Student: The target is an ArsR/SmtB family transcription factor from Halobacteria: MAQTHPPQRPDKTRAGPEETIQATELVALLDDEHAREIITAISEEAKAAREIVTECNSSRPTVYRRLNRLQEAGLVTTAMRYDSDGHHCKTFRLRYDSASIRLGADGLCCTVEASDS
The starting antibody Fv, numbered sequentially along each chain, is: VH: DVQLQESGPSLVKPSQTLSLTCSVTGDSITDGFWSWIRKFPGNRLEYMGYVDDPDNPFYNPSLKSRISITRDTSKNQYYLDLNSVTTEDTATYYCANDDLDYWGQGTLVTVSA VL: DIVLTQSPATLSVTPGNSVSLSCRASQSVSDDLHWYQQKSHESPRLLIKYISERVSGIPSRFSGSGSGTDFTLSINSVETEDFGMYFCQQDYKKNMTFGGGTKLEIK

Co-folded model of the target and the binder:
């Protein structure tokens, strides 16, 4: 399976080591067992979706759906990996090391800390 | 335009192996998972399993000792082998892609002496 | 395995009336719940994916709702072409499962 020539750049929406994300969106994502399995699978290194599926008790469509949600929420970013056969494959990595949720008069607020931006 | 088509025998004797072929056009079987599903008389559907690319199949635990799903990428085909069949394996067999949004037409296999 | 229990088993309806078909999962499947139609002598046809996302080409009279363990397929103003079997299906786990089906038939 061949992909485009240049590797994809890191997600340009990164703003630095600490950012704000919708707290209810984050809580909903992390409440999902398979989203947490994905986070664990890519916690130490970026992986292709097929590699992630082997580490999860999820179907492939479920893994892709969760990866899309995590990417749309800004928790996961992508890059291209060049394999030895001349094919590119898309890999997924965590964008942040940690998230903090604050309870207050304005409701829930979430901040995230980038791992290496 | 992904199209899948099942082929194989319509009648198999008990204790034999049921072997079916799914021919795929419009997509490469090296991409994603490729599934077998069957429908019993009485309209019960059973997911049987899939094969993927790194040859890491999944089999329904109820079938695990009897089922094999393999592929031939040069022919763009994948296969179901179900060993030691009984009359309870009489069903319509479907191949489908991993999202289960493209299905073959189905092939009725009757297991009978 | 995740058991999907559909009710009713058979639903008789006069064309033009609206119906709801129920699917209950034995444990949460998040939003990984899909609906299929199967008419006589045809392959299953995907109608709704991820609870409520209608597949392209499916008429707007079909809609899905629910969350977690309780899901509903609604058909507003049933047409004669809608009679047949309806199945829910989960792919939250690798061992995907289907509900037992609801037969929609003319009253």
């Amino acid at each position: 399976m061949a992909q485009t020539h240049p590797p994809q750049r890191p997600d340009k929406t990164r703003a630095g080591p600490e950012e704000t994300i919708q707290a209810t969106e984050l809580v909903a994502l992390l409440d999902d067992e398979h989203a947490r399995e994905i986070i664990t699978a890519i916690s130490e290194e970026a992986k292709a979706a097929r590699e992630i599926v082997t580490e999860c008790n999820s179907s492939r469509p479920t893994v892709y759906r969760r990866l899309n949600r995590l990417q749309e929420a800004g928790l996961v970013t992508t890059a291209m990996r060049y394999d030895s056969d001349g094919h590119h494959c898309k890999t997924f990595r965590l964008r942040y090391d940690s998230a903090s949720i604050r309870l207050g008069a304005d409701g829930l607020c979430c901040t995230v800390e980038a791992s290496d931006s | 335009d992904v199209q899948l088509q099942e082929s194989g025998p319509s009648l198999v004797k008990p204790s034999q192996t049921l072997s079916l072929t799914c021919s795929v056009t419009g997509d490469s079987i090296t991409d994603g998972f490729w599934s077998w599903i069957r429908k019993f008389p009485g309209n019960r559907l059973e997911y049987m399993g899939y094969v993927d690319d790194p040859d890491n199949p999944f089999y329904n635990p109820s079938l695990k000792s009897r089922i094999s799903i393999t592929r031939d990428t040069s022919k763009n085909q994948y296969y179901l082998d179900l060993n030691s069949v009984t009359t309870e394996d009489t069903a319509t067999y479907y191949c489908a892609n991993d999202d289960l949004d493209y299905w073959g037409q189905g092939t009725l296999v009757t297991v009978s002496a | 395995d995740i058991v999907l229990t559909q009710s009713p088993a058979t639903l008789s309806v006069t064309p033009g009336n609206s119906v709801s078909l129920s699917c209950r999962a034995s444990q949460s499947v998040s939003d990984d719940l899909h609906w299929y139609q199967q008419k006589s002598h045809e392959s299953p046809r995907l109608l709704i994916k991820y609870i409520s996302e209608r597949v392209s080409g499916i008429p707007s009279r079909f809609s899905g709702s629910g969350s977690g363990t309780d899901f509903t397929l609604s058909i507003n103003s049933v047409e004669t072409e809608d009679f047949g079997m309806y199945f829910c299906q989960q792919d939250y786990k690798k061992n995907m499962t289907f509900g037992g089906g609801t037969k929609l038939e003319i009253k």

Tutor: Every structure and change in binding described here is computed, not measured.

Student: In CDR-L3, the backbone of LC D91 hydrogen-bonds to target S59 and T62. Does D to N at position 91 push predicted affinity up or down?

Tutor: Neither, it seems. The backbone bond to T62 survives, though the one to S59 goes. The charge appears dispensable.

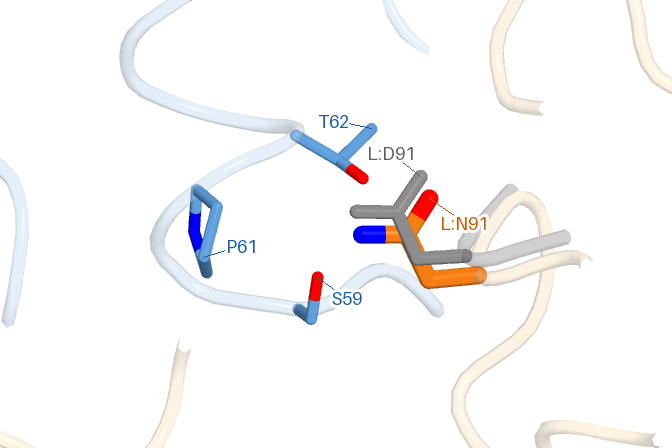
LC D to N at position 91, with the old side chain gray, the new one orange and target S59, P61 and T62 blue. Dashes in these pictures mark polar contacts in a single prediction; the text goes by what most predictions agree on, which may be fewer bonds.

Student: LC K94 hydrogen-bonds to the backbone of target V53 and C56 and rests against S58. Which way does predicted affinity move with K to R at position 94?

Tutor: Downward. No reliable pose emerges, so I can only infer that arginine's broader tip fits those backbone groups poorly.

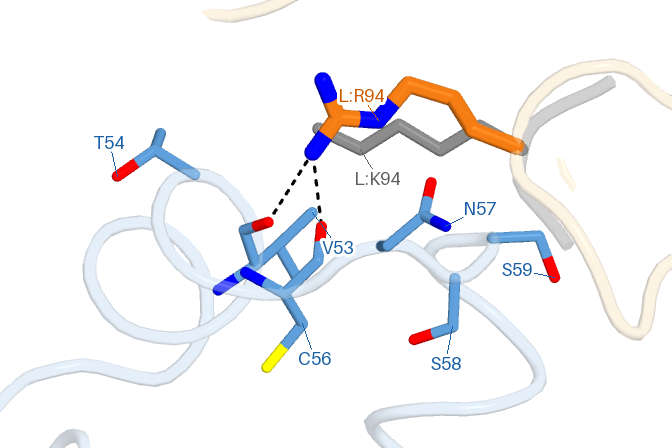
LC K to R at position 94, with target V53, C56 and S58.

Student: In CDR-L1, LC S30 grazes target D32, R66 and R69. How does S to H at position 30 look for binding?

Tutor: Unremarkable, with predicted binding about unchanged. Histidine packs against target D31 and D32, but losses elsewhere, including HC D98's salt bridge to target R60, may offset that.

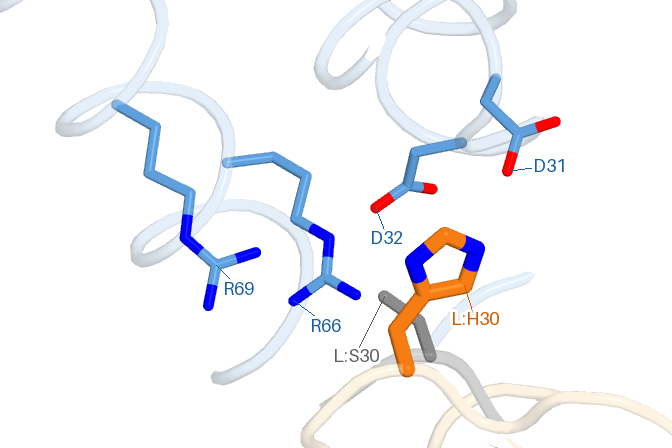
LC S to H at position 30, with target D31, D32, R66 and R69.

Student: LC M96 only brushes target S59. Predict the consequence of M to R at position 96 for target engagement.

Tutor: Probably much stronger engagement, and this becomes the working design. Arginine merely skims target S59 and P61, but LC D91 gains hydrogen bonds to S59 and T62. The benefit may be indirect, through support of the loop.

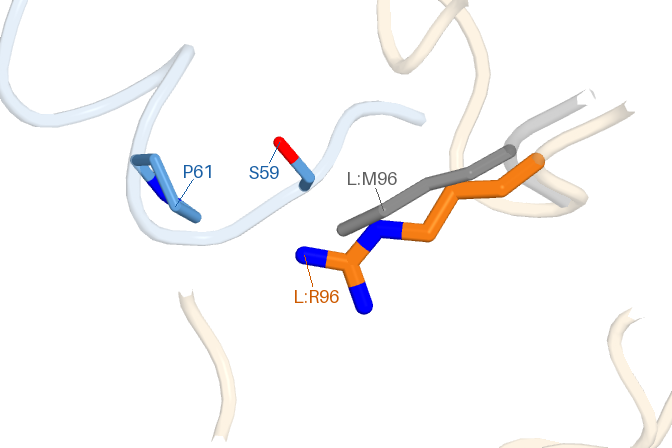
LC M to R at position 96, with target S59 and P61.

Student: LC K93 forms a salt bridge with target E33. Would you expect K to Y at position 93 to loosen the binder's hold?

Tutor: No, it is predicted to tighten it, so the working design takes this replacement. Tyrosine hydrogen-bonds to E33 and lies against both E33 and target H34, while LC Y92 gains contacts with target D32. The ring's packing seems to outweigh the lost charge pair.

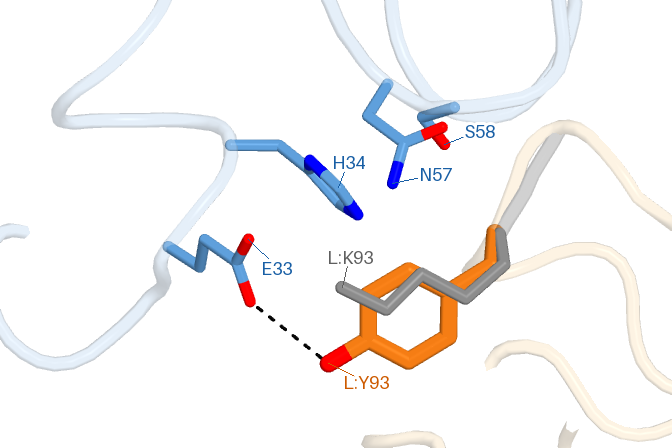
LC K to Y at position 93, with target E33 and H34 and the old binder overlaid on the new pose.

Student: In CDR-L2, LC Y50 leans on target R65. Does Y to D at position 50 raise or lower predicted affinity?

Tutor: Neither, apparently, so tyrosine stays. Aspartate forms a salt bridge with R65, but LC D31 loses its bridges to target R65 and R66. The pairings seem mostly to be redistributed.

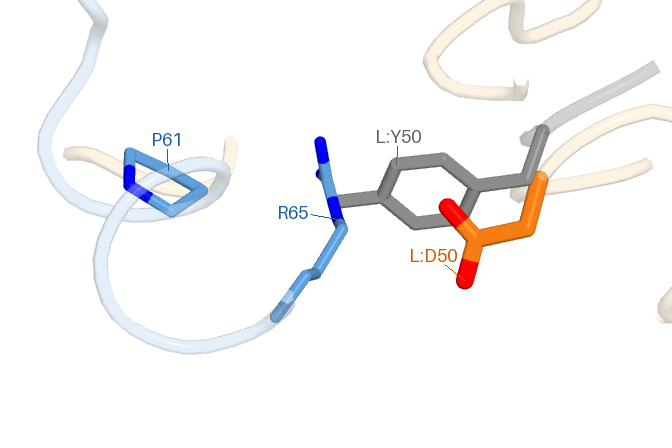
LC Y to D at position 50, with target P61 and R65.

Student: LC Y92 packs against target D32 and H34 and hydrogen-bonds to D32 and the E33 backbone. Its own backbone bonds to target H34 and S58. Where does predicted affinity go with Y to L at position 92?

Tutor: Sharply downward. Leucine still touches H34, but loses D32 and E33, and its backbone bonds shift to target S59 and T62. Tyrosine's ring and hydroxyl probably hold this loop in position.

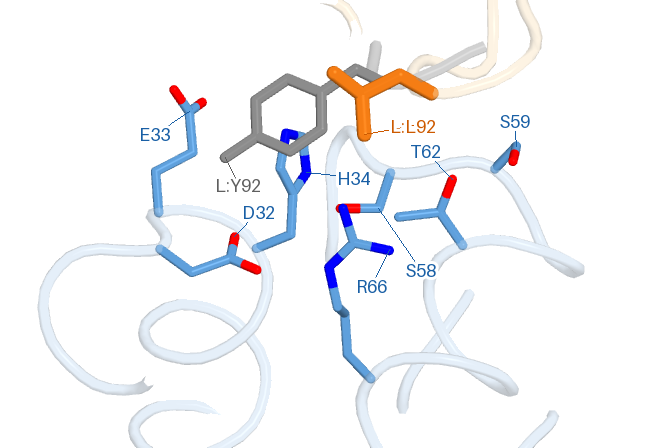
LC Y to L at position 92, with target D32, E33, H34, S58, S59 and T62.

Student: In CDR-H3, HC D99 hydrogen-bonds to the backbone of target T4. How does D to Y at position 99 look?

Tutor: Poor; predicted binding deteriorates. Tyrosine packs against target P61 but gives up that bond. Removing an acid near an arginine-rich surface may also cost something.

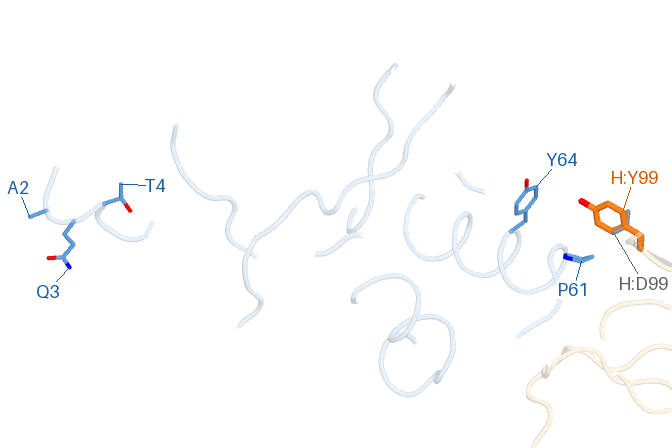
HC D to Y at position 99, with target T4, P61 and Y64.

Student: LC K94 now hydrogen-bonds to the backbone of target C56 and N57 and packs against N57 and S58. What do you predict for K to Y at position 94?

Tutor: Probably much weaker engagement, with no trustworthy pose to inspect. Since arginine also fares worse, this site may need lysine's slender chain and compact charged tip.

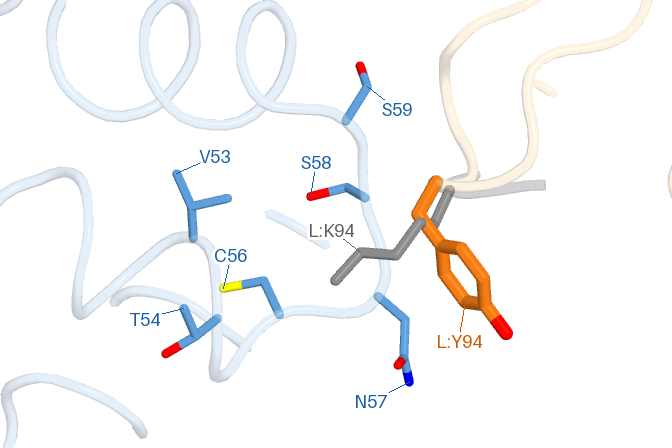
LC K to Y at position 94, with target C56, N57 and S58.

Student: LC S30 now hydrogen-bonds to target R66. Would you expect S to T at position 30 to loosen the hold?

Tutor: Yes, it loosens in the prediction. Threonine keeps that bond, but LC D31 loses its bridge to R66 and LC D32 its bond to target T62. Histidine is tolerated in the starting design, so branching near the backbone may matter more than size.

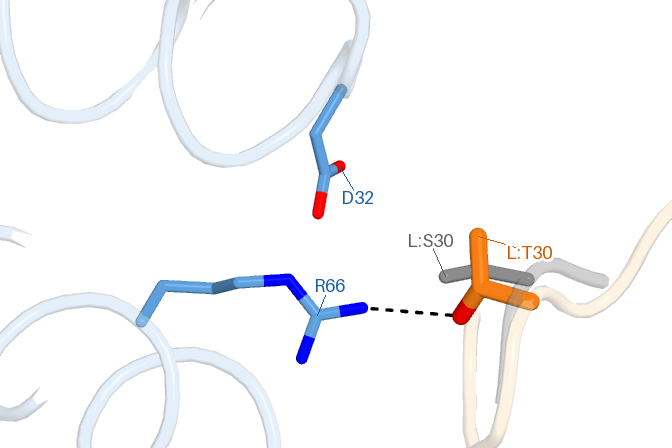
LC S to T at position 30, with target D32 and R66.

Student: In CDR-H1, HC F33 packs against target R50, V53 and R60, and its backbone bonds to target Q3. Does F to W at position 33 send predicted affinity up or down?

Tutor: Up, and it joins the working design. Tryptophan keeps only R50 and R60, so the contacts alone don't explain the gain. Its larger, electron-rich ring may suit the arginines better.

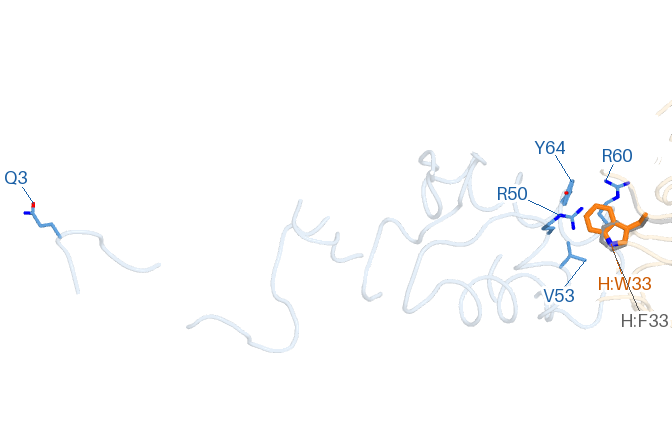
HC F to W at position 33, with target R50, V53 and R60.

Student: LC E53 has a salt bridge to target R65. Which direction does predicted affinity take with E to A at position 53?

Tutor: It stays about where it is, and glutamate remains. Alanine makes no lasting contact, but LC D31 and Y50 also engage R65, which may make this bridge redundant.

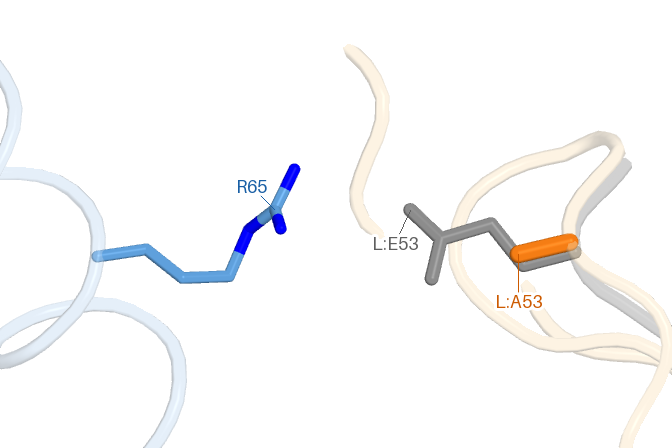
LC E to A at position 53, with target R65.

Student: LC D31 forms salt bridges with target R65, R66 and R69. How does D to E at position 31 look?

Tutor: Predicted binding is essentially level, so aspartate stays. Glutamate keeps R65 and R69 but drops R66. Either acid seems to serve beside these flexible arginines.

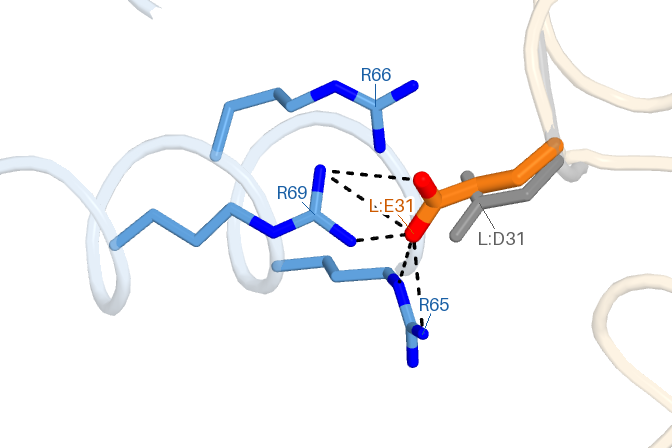
LC D to E at position 31, with target R65, R66 and R69.

Student: Besides its backbone bonds to target S59 and T62, LC D91 now packs against S59 and makes another hydrogen bond to it. What follows from D to N at position 91 in this working design?

Tutor: Probably no change in engagement, and it isn't adopted. Asparagine loses the extra bond but keeps the packing and both backbone bonds, which again suggests that the main chain does the work.

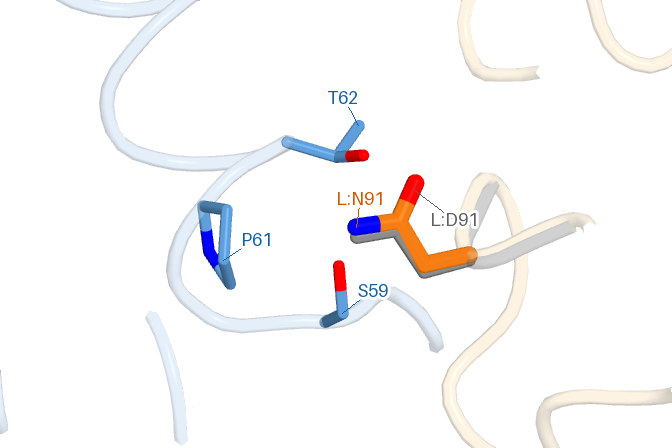
LC D to N at position 91, with target S59, P61 and T62.

Student: LC R96 makes only glancing contact with target S59 and P61. Would you expect R to T at position 96 to loosen the hold?

Tutor: Yes, the modelled hold loosens greatly. Threonine has no stable target contact, HC D98 loses packing against target R60, HC D99 loses a salt bridge to R60, and LC D32 loses its bond to target T62. Arginine may organize the surrounding acidic loops in a way methionine and threonine cannot.

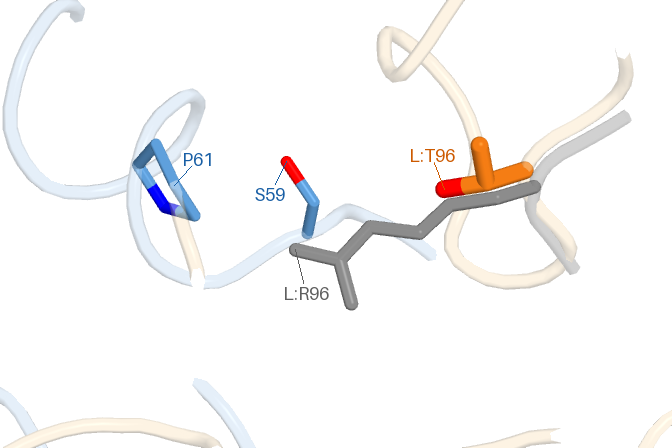
LC R to T at position 96, with target S59 and P61.

Student: HC T30 just grazes target R50. Does T to A at position 30 push predicted affinity up or down?

Tutor: Neither, it seems, so threonine stays. Alanine grazes R50 too, and the position is probably too peripheral to matter.

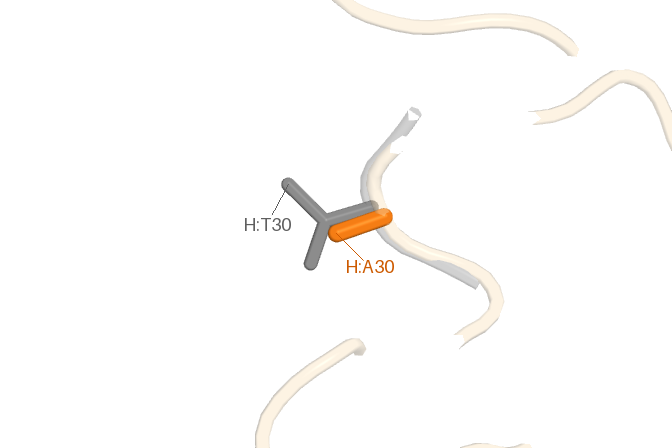
HC T to A at position 30, with no target residue near enough to draw.

Student: Which design comes out best, and what does this target want?

Tutor: The best carries LC R96, LC Y93 and HC W33. It is predicted to bind far better than the start, with a confidently modelled interface: VH: DVQLQESGPSLVKPSQTLSLTCSVTGDSITDGWWSWIRKFPGNRLEYMGYVDDPDNPFYNPSLKSRISITRDTSKNQYYLDLNSVTTEDTATYYCANDDLDYWGQGTLVTVSA VL: DIVLTQSPATLSVTPGNSVSLSCRASQSVSDDLHWYQQKSHESPRLLIKYISERVSGIPSRFSGSGSGTDFTLSINSVETEDFGMYFCQQDYYKNRTFGGGTKLEIK

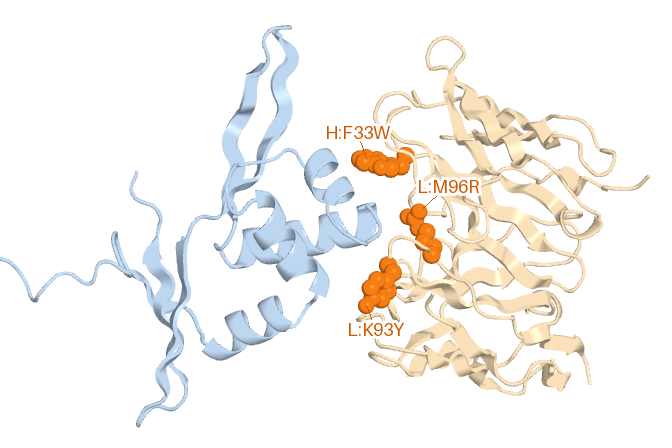
The final complex, with the target pale blue, the binder pale orange and the changed side chains as orange spheres.

Tutor: The predictions favor acids facing the target's helical arginines: HC D98 and D99 at R60, and LC D31 and D32 at the R65, R66 and R69 cluster. Another acid at LC 50 brings no gain, and the one at LC 53 is expendable.

They also favor tryptophan at HC 33 against target R50 and R60, and tyrosines at LC 92 and 93 over target D32, E33 and H34. LC 94 prefers lysine for the backbone around target C56, LC 91 takes aspartate or asparagine, and LC 96 prefers arginine despite its scant direct contact.

They argue against arginine or tyrosine at LC 94, leucine at LC 92, threonine at LC 30 or 96, and tyrosine at HC 99.